The site on this amidohydrolase from Stutzerimonas nitrititolerans is made mostly of β-strands, where greasy side chains lie beside polar backbone groups, with charged residues nearby. A binder has to cover the hydrophobic surface while giving any polar group it buries a hydrogen-bond partner. All structures and outcomes here came from computation, and none was measured.

Target sequence: METVNYDLVLADMYRIEGGLLCGSHAEIAIMDGEVEVDRIHRRGKLWESSYCIPYQGKPGLTAVLLSGKCQVRFGVAGAAHHG

Starting nanobody: QVQLQESGGGLVQAGESLRLSCAASGGTFSINVMGWFRQAPGKEREFVASINWSGGNTYAMDFVKGRFTISRDNSKNTLYLQMNSLKPEDTAVYYCAASFSGTLTVIESMYDYWGQGTQVTVSS

Residues are numbered sequentially along each chain, without an antibody numbering scheme. In the starting model, the nanobody's CDR3 ran along target residues A63 to S67 and also reached Q71 and V72, while CDR2 touched target T62, M31, V64 and L66. Every edit was made in the nanobody, and each variant was compared with the parent sequence, the best design up to that point.

## Variant 1: T105V

T105V was predicted to destabilize the complex. The CDR3 threonine had rested against target L65 and hydrogen-bonded to its backbone. Valine has nearly the same shape but no hydroxyl, so the lost bond was the likely cause. The variant could not be placed reliably on the target.

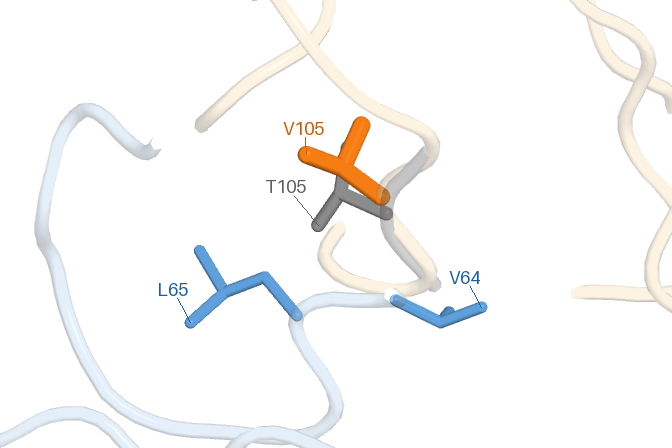
T105V near target V64 and L65, with the old side chain in gray, the new one in orange and target residues in blue. Here and below, any dashes link polar atoms that lie close in one sampled model; a bond that most other predictions lack is treated as absent in the text.

## Variant 2: S101Q

S101Q was predicted to stabilize the complex and was carried forward. Serine at this CDR3 position had only grazed target Q71. Glutamine lay against Q71 and hydrogen-bonded to the backbone of target C70 and V72, its greater length apparently bringing a polar group within reach of them.

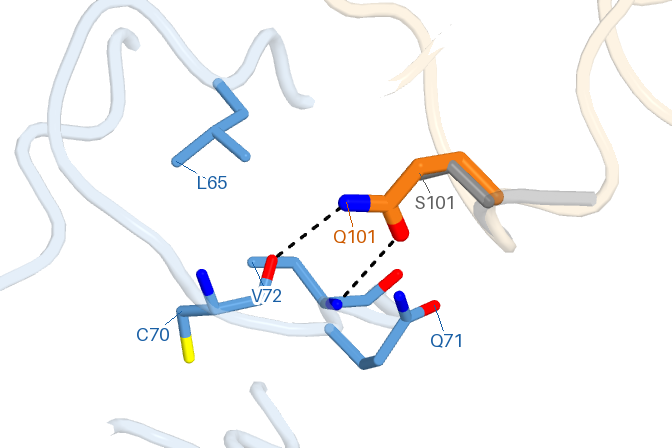
S101Q with target L65, C70, Q71 and V72.

## Variant 3: L104I

With L104I, the prediction was a strong destabilization. Leucine had covered target V64 while its backbone paired with that of target L65, and isoleucine gave no dependable binding geometry. The two are isomers, which suggested that side-chain shape mattered here beyond hydrophobicity.

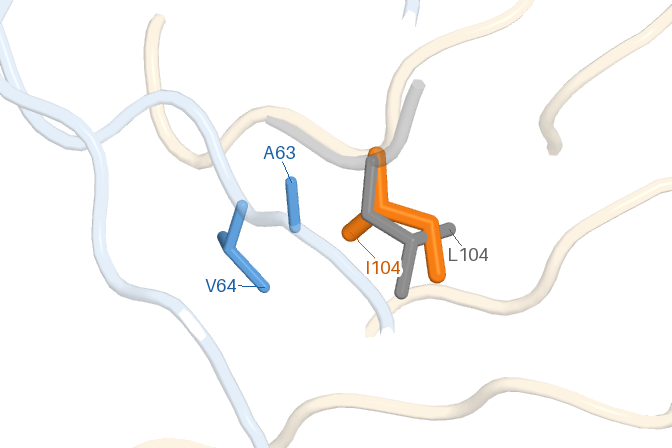
L104I laid onto the parent's pose, beside target A63 and V64.

## Variant 4: Y59N/T105A

Together, Y59N/T105A were predicted to destabilize the complex greatly, leaving its arrangement uncertain. The CDR2 tyrosine had spread over target M31, V64 and L66, a hydrophobic patch ill suited to a small polar asparagine. Alanine could not replace the bond from T105 to the target L65 backbone. Either loss may have been responsible.

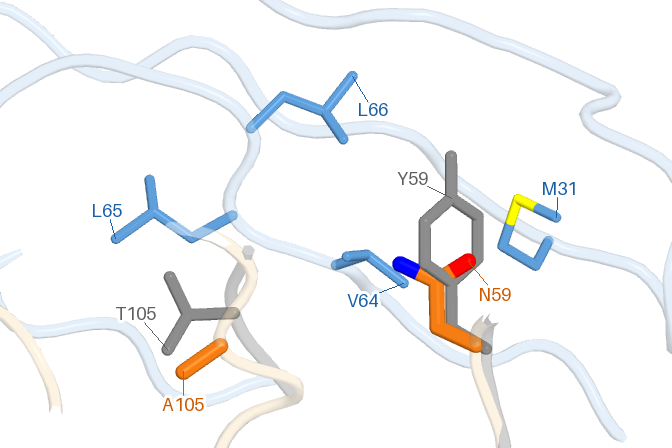
Y59N/T105A laid onto the parent's pose, with target M31, V64, L65 and L66.

## Variant 5: Y59L/T105N

Y59L/T105N was also predicted to be strongly destabilizing. Leucine kept position 59 hydrophobic and asparagine kept position 105 polar, yet no convincing complex emerged. Perhaps leucine covered target M31, V64 and L66 less well, or the amide could not meet target L65 as the hydroxyl had; the paired edits left this unresolved.

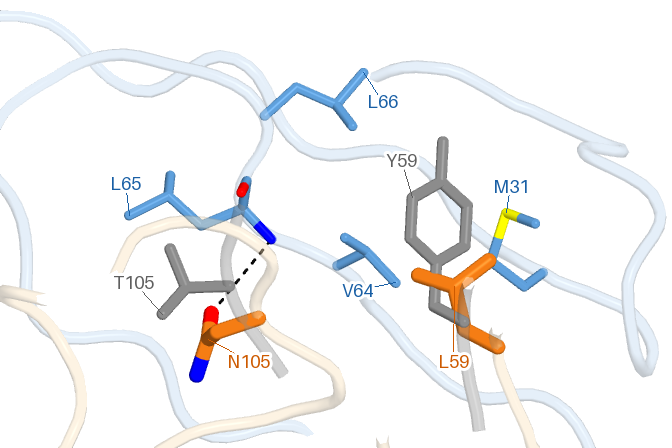
Y59L/T105N with target M31, V64, L65 and L66.

## Variant 6: G102R

A large predicted destabilization followed G102R. Glycine had brushed target V72 and R73, whereas the arginine variant found no well-defined position. There may have been little room for a side chain, and a positive charge near target R73 could have added to the cost.

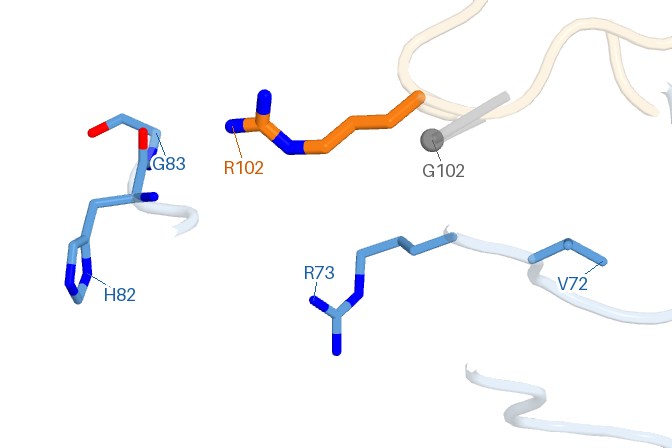
G102R laid onto the parent's pose, near target V72, R73, H82 and G83.

## Variant 7: V106T

V106T left the predicted stability essentially unchanged and was not adopted. Both residues made the main-chain hydrogen bond with target L65. Threonine traded valine's packing against target L66 for a hydrogen bond to that residue's backbone, and the gain and loss seemed to cancel.

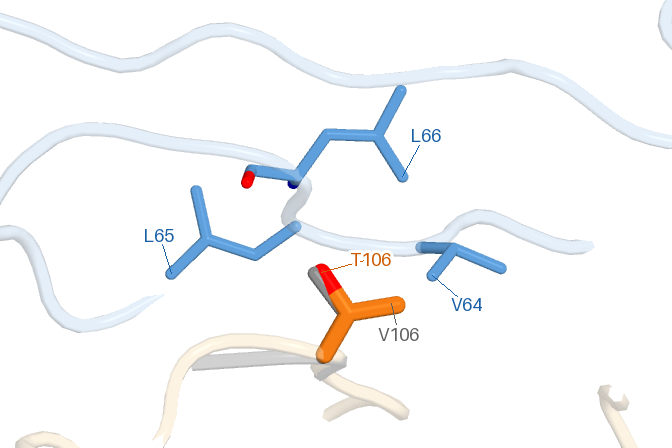
V106T with target V64, L65 and L66.

## Variant 8: I107V

I107V was predicted to stabilize the complex and joined the parent sequence. Valine touched the same target residues as isoleucine had: L65, L66 and S67. Isoleucine's extra carbon seemed dispensable, but the contacts did not explain the improvement.

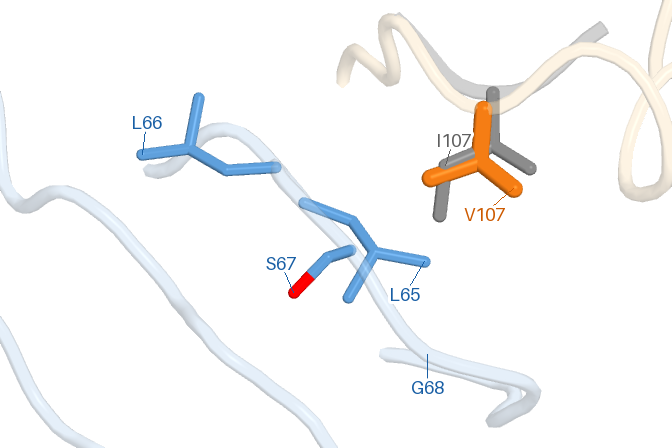
I107V with target L65, L66, S67 and G68.

## Variant 9: M110W

The model predicted that M110W would sharply destabilize the complex. In the parent sequence, this CDR3 methionine lay against target K69 and Q71. Tryptophan yielded no trustworthy pose, possibly because its broad, rigid ring could not fit where a slimmer chain had.

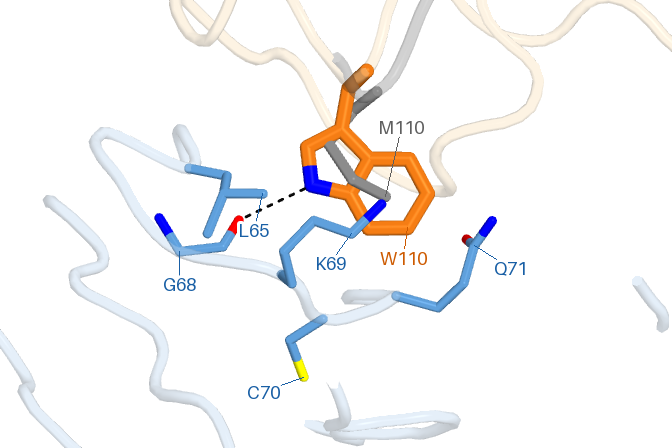
M110W with target L65, G68, K69, C70 and Q71.

## Variant 10: L104F

L104F was predicted to destabilize the complex severely. Leucine's contact with target V64 and its backbone pairing with target L65 gave way to an ill-defined interface. Taken with L104I, this pointed to a close fit that neither an aromatic ring nor a shifted branch could reproduce.

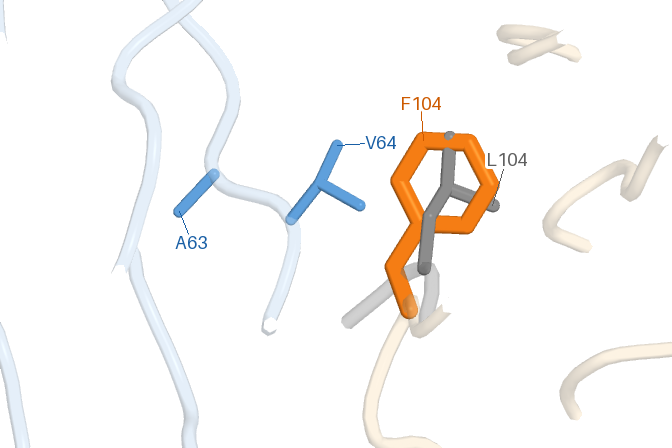
L104F beside target A63 and V64.

## Variant 11: T105V

Made again, now alongside Q101 and V107, T105V was predicted to destabilize the complex strongly. Threonine had still been bonded to the target L65 backbone, and valine again left the binding mode uncertain. The gains elsewhere in CDR3 evidently did not make up for the missing hydroxyl.

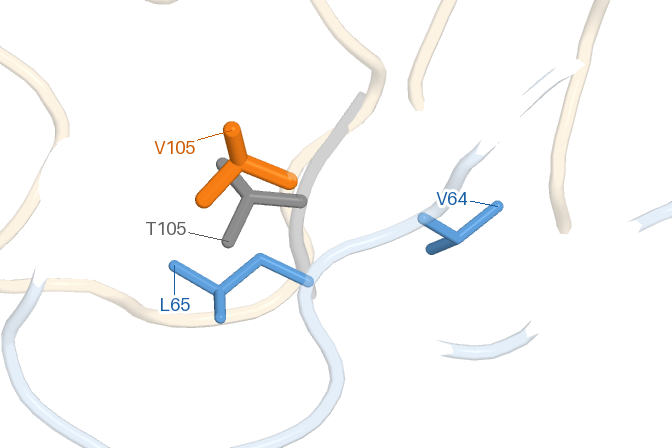
T105V with target V64 and L65.

## Variant 12: T103V

T103V was predicted to stabilize the complex and was kept. Threonine had touched target A63 and V72, with a hydrogen bond to the A63 backbone and a main-chain bond with V72. Valine gave up those bonds, stayed against both residues and added contact with target R73. Unlike position 105, this spot appeared to reward nonpolar packing more than a hydroxyl.

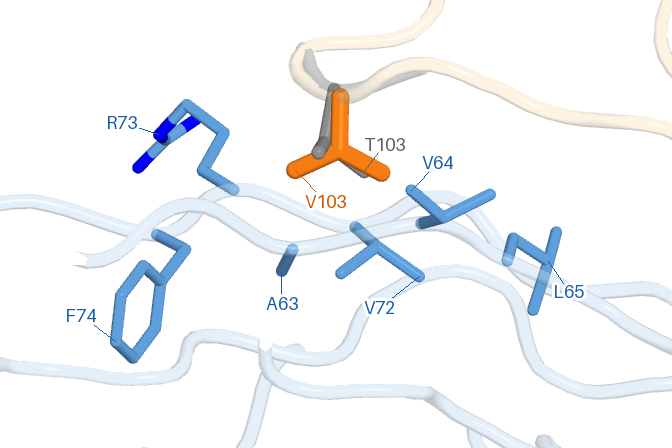
T103V with target A63, V64, L65, V72, R73 and F74.

## Variant 13: V106F

For V106F, the predicted effect was a major destabilization. Valine had leaned on target L66 and paired with the L65 backbone, but phenylalanine produced no credible complex. Since the similarly sized threonine had been tolerated, bulk was the probable obstacle.

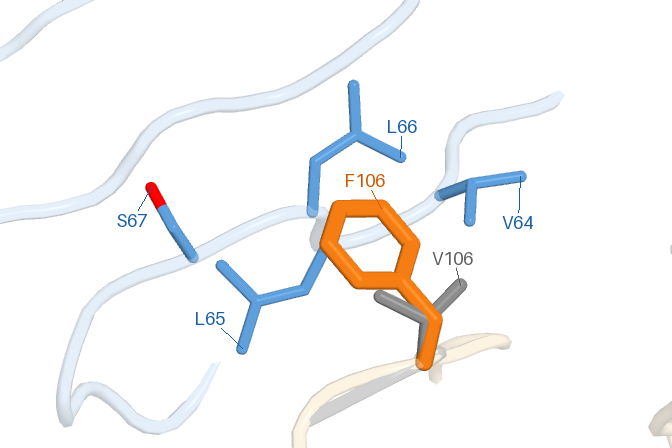
V106F laid onto the parent's pose, with target V64, L65, L66 and S67.

## Variant 14: V103L

V103L was predicted to be highly destabilizing. Valine had nestled among target A63, V72 and R73, while the leucine variant had no reliable placement. Both threonine and valine are short and β-branched, so the space probably could not take a longer side chain.

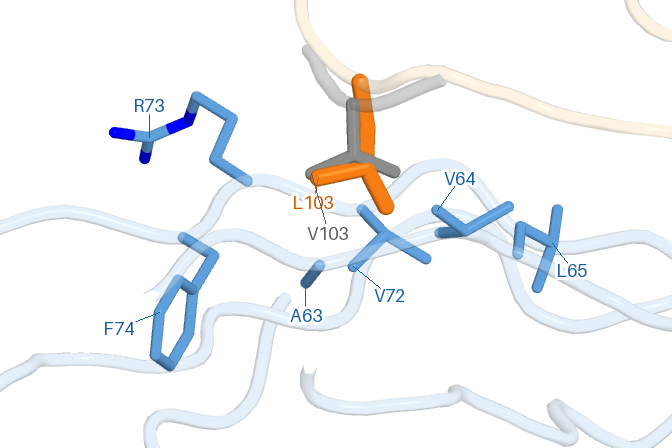
V103L with target A63, V64, L65, V72, R73 and F74.

## Variant 15: G102T

G102T brought a large predicted destabilization. By this stage, glycine made a main-chain hydrogen bond with target V72. Threonine bonded to the V72 backbone through its side chain instead, and the main-chain pairing was lost. As with arginine, adding a side chain may have hindered the loop's close approach.

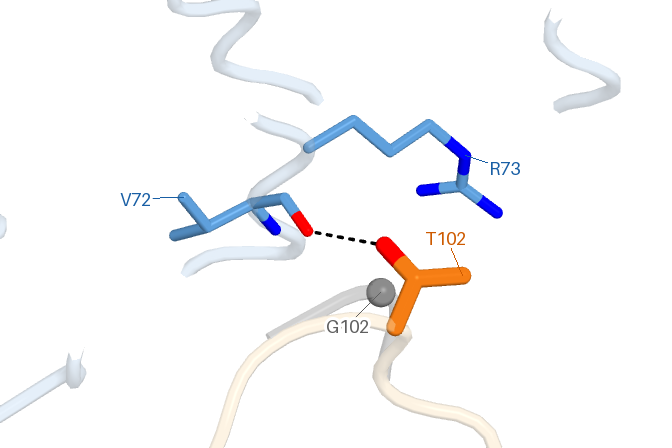
G102T beside target V72 and R73.

## Variant 16: S109E/M110L

S109E/M110L was predicted to stabilize the complex, and both CDR3 edits entered the parent sequence. Serine had made no lasting target contact, whereas glutamate formed a salt bridge with target R15 and lay against K69. Leucine kept methionine's contact with K69 and added target L65, which nanobody V107 stopped touching. Charge pairing and hydrophobic packing could each have helped, and neither edit was tested alone.

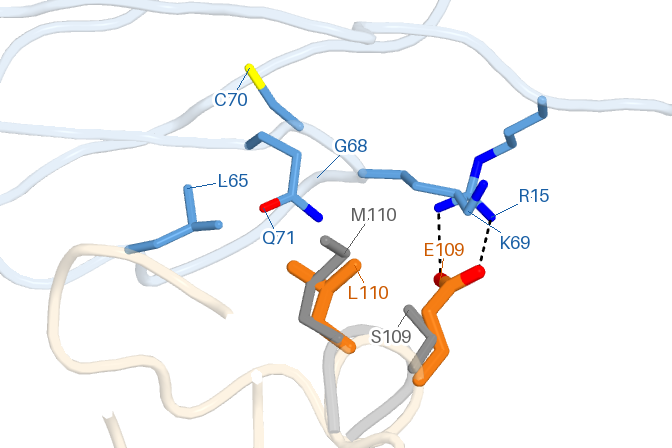
S109E/M110L with target R15, L65, G68, K69, C70 and Q71.

## Variant 17: Q101S

Restoring serine with Q101S was predicted to destabilize the complex. Glutamine's bonds to the backbone of target C70 and V72 disappeared, and serine only skimmed target Q71 and V72. Nanobody V107 regained contact with target L65, but that apparently did not offset the loss of glutamine's reach.

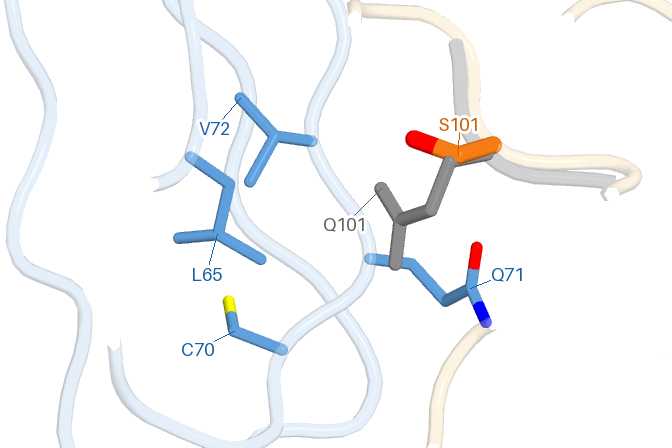
Q101S with target L65, C70, Q71 and V72.

## Variant 18: T105D

T105D was predicted to destabilize the complex drastically, and no clear pose remained. Aspartate is polar but normally cannot donate a hydrogen bond, and it would put a charge against target L65. The replacements tried here suggested a need for threonine's particular combination of a short-reach hydroxyl and a small packing surface.

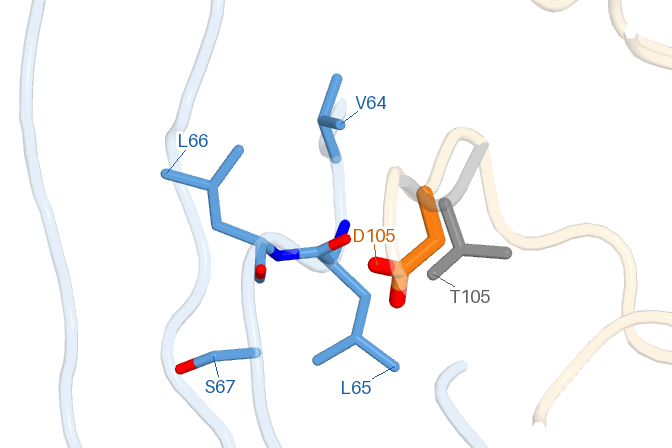
T105D laid onto the parent's pose, with target V64, L65, L66 and S67.

## Variant 19: Y59P

Y59P was predicted to cause a large destabilization. Proline kept no steady hold on the target, leaving behind tyrosine's contacts with M31, V64 and L66. In the new pose, nanobody M61 touched target V64 and nanobody Q101 hydrogen-bonded to target Q71, without compensating. The lost aromatic surface was a likely cause, though proline may also have distorted the backbone.

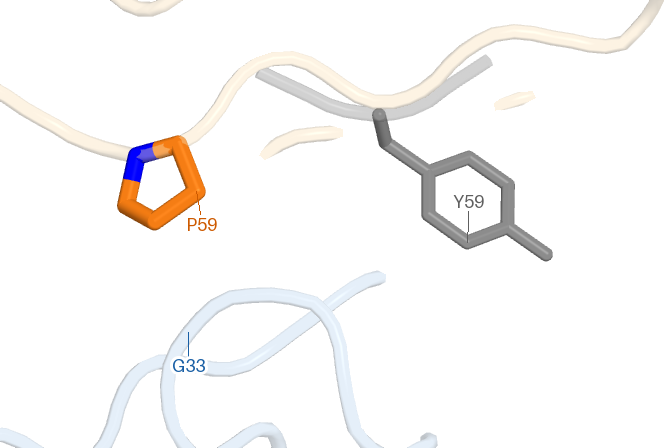
Y59P, with the parent laid onto the new pose and target G33 shown.

## What the predictions favor

The best design carried S101Q/T103V/I107V/S109E/M110L. It was predicted to form a far more stable complex than the starting nanobody, with a confidently modelled interface.

Final nanobody: QVQLQESGGGLVQAGESLRLSCAASGGTFSINVMGWFRQAPGKEREFVASINWSGGNTYAMDFVKGRFTISRDNSKNTLYLQMNSLKPEDTAVYYCAASFQGVLTVVEELYDYWGQGTQVTVSS

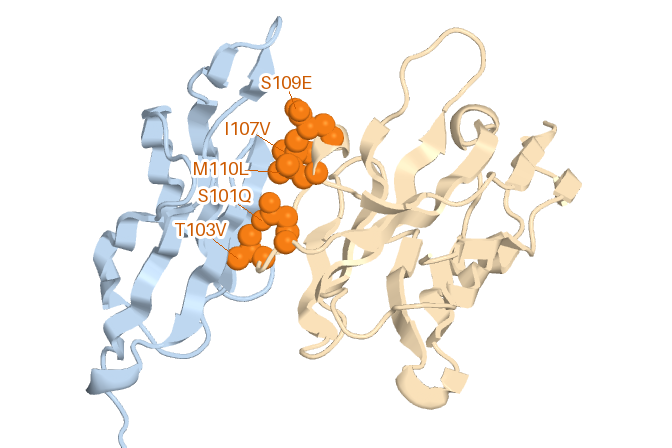
The final complex, with the target in pale blue, the nanobody in pale orange and side chains that differ from the start as orange spheres.

The predictions favored a CDR3 held close to the target's strands, with main-chain bonds from G102 to target V72 and from L104 and V106 to target L65. Along this stretch they preferred glycine at 102, valine at 103 against target A63, V72, R73 and F74, leucine at 104 over target V64, and threonine at 105 bonded to the L65 backbone. Position 106 accepted either valine or threonine, and valine was favored over isoleucine at 107, beside target S67.

Around that core, the models favored a glutamine at 101 that reached the backbone of target C70 and V72, and a tyrosine at 59 covering target M31, V64 and L66. Glutamate at 109, facing target R15, and leucine at 110, against target L65 and K69, were supported as a pair.

The predictions argued against adding a side chain at 102, enlarging 103 or 106, reshaping 104, replacing T105 or Y59, shortening 101 and placing tryptophan at 110. Even conservative swaps needed attention to their surroundings: threonine to valine was predicted to stabilize the complex at 103 and to destabilize it at 105.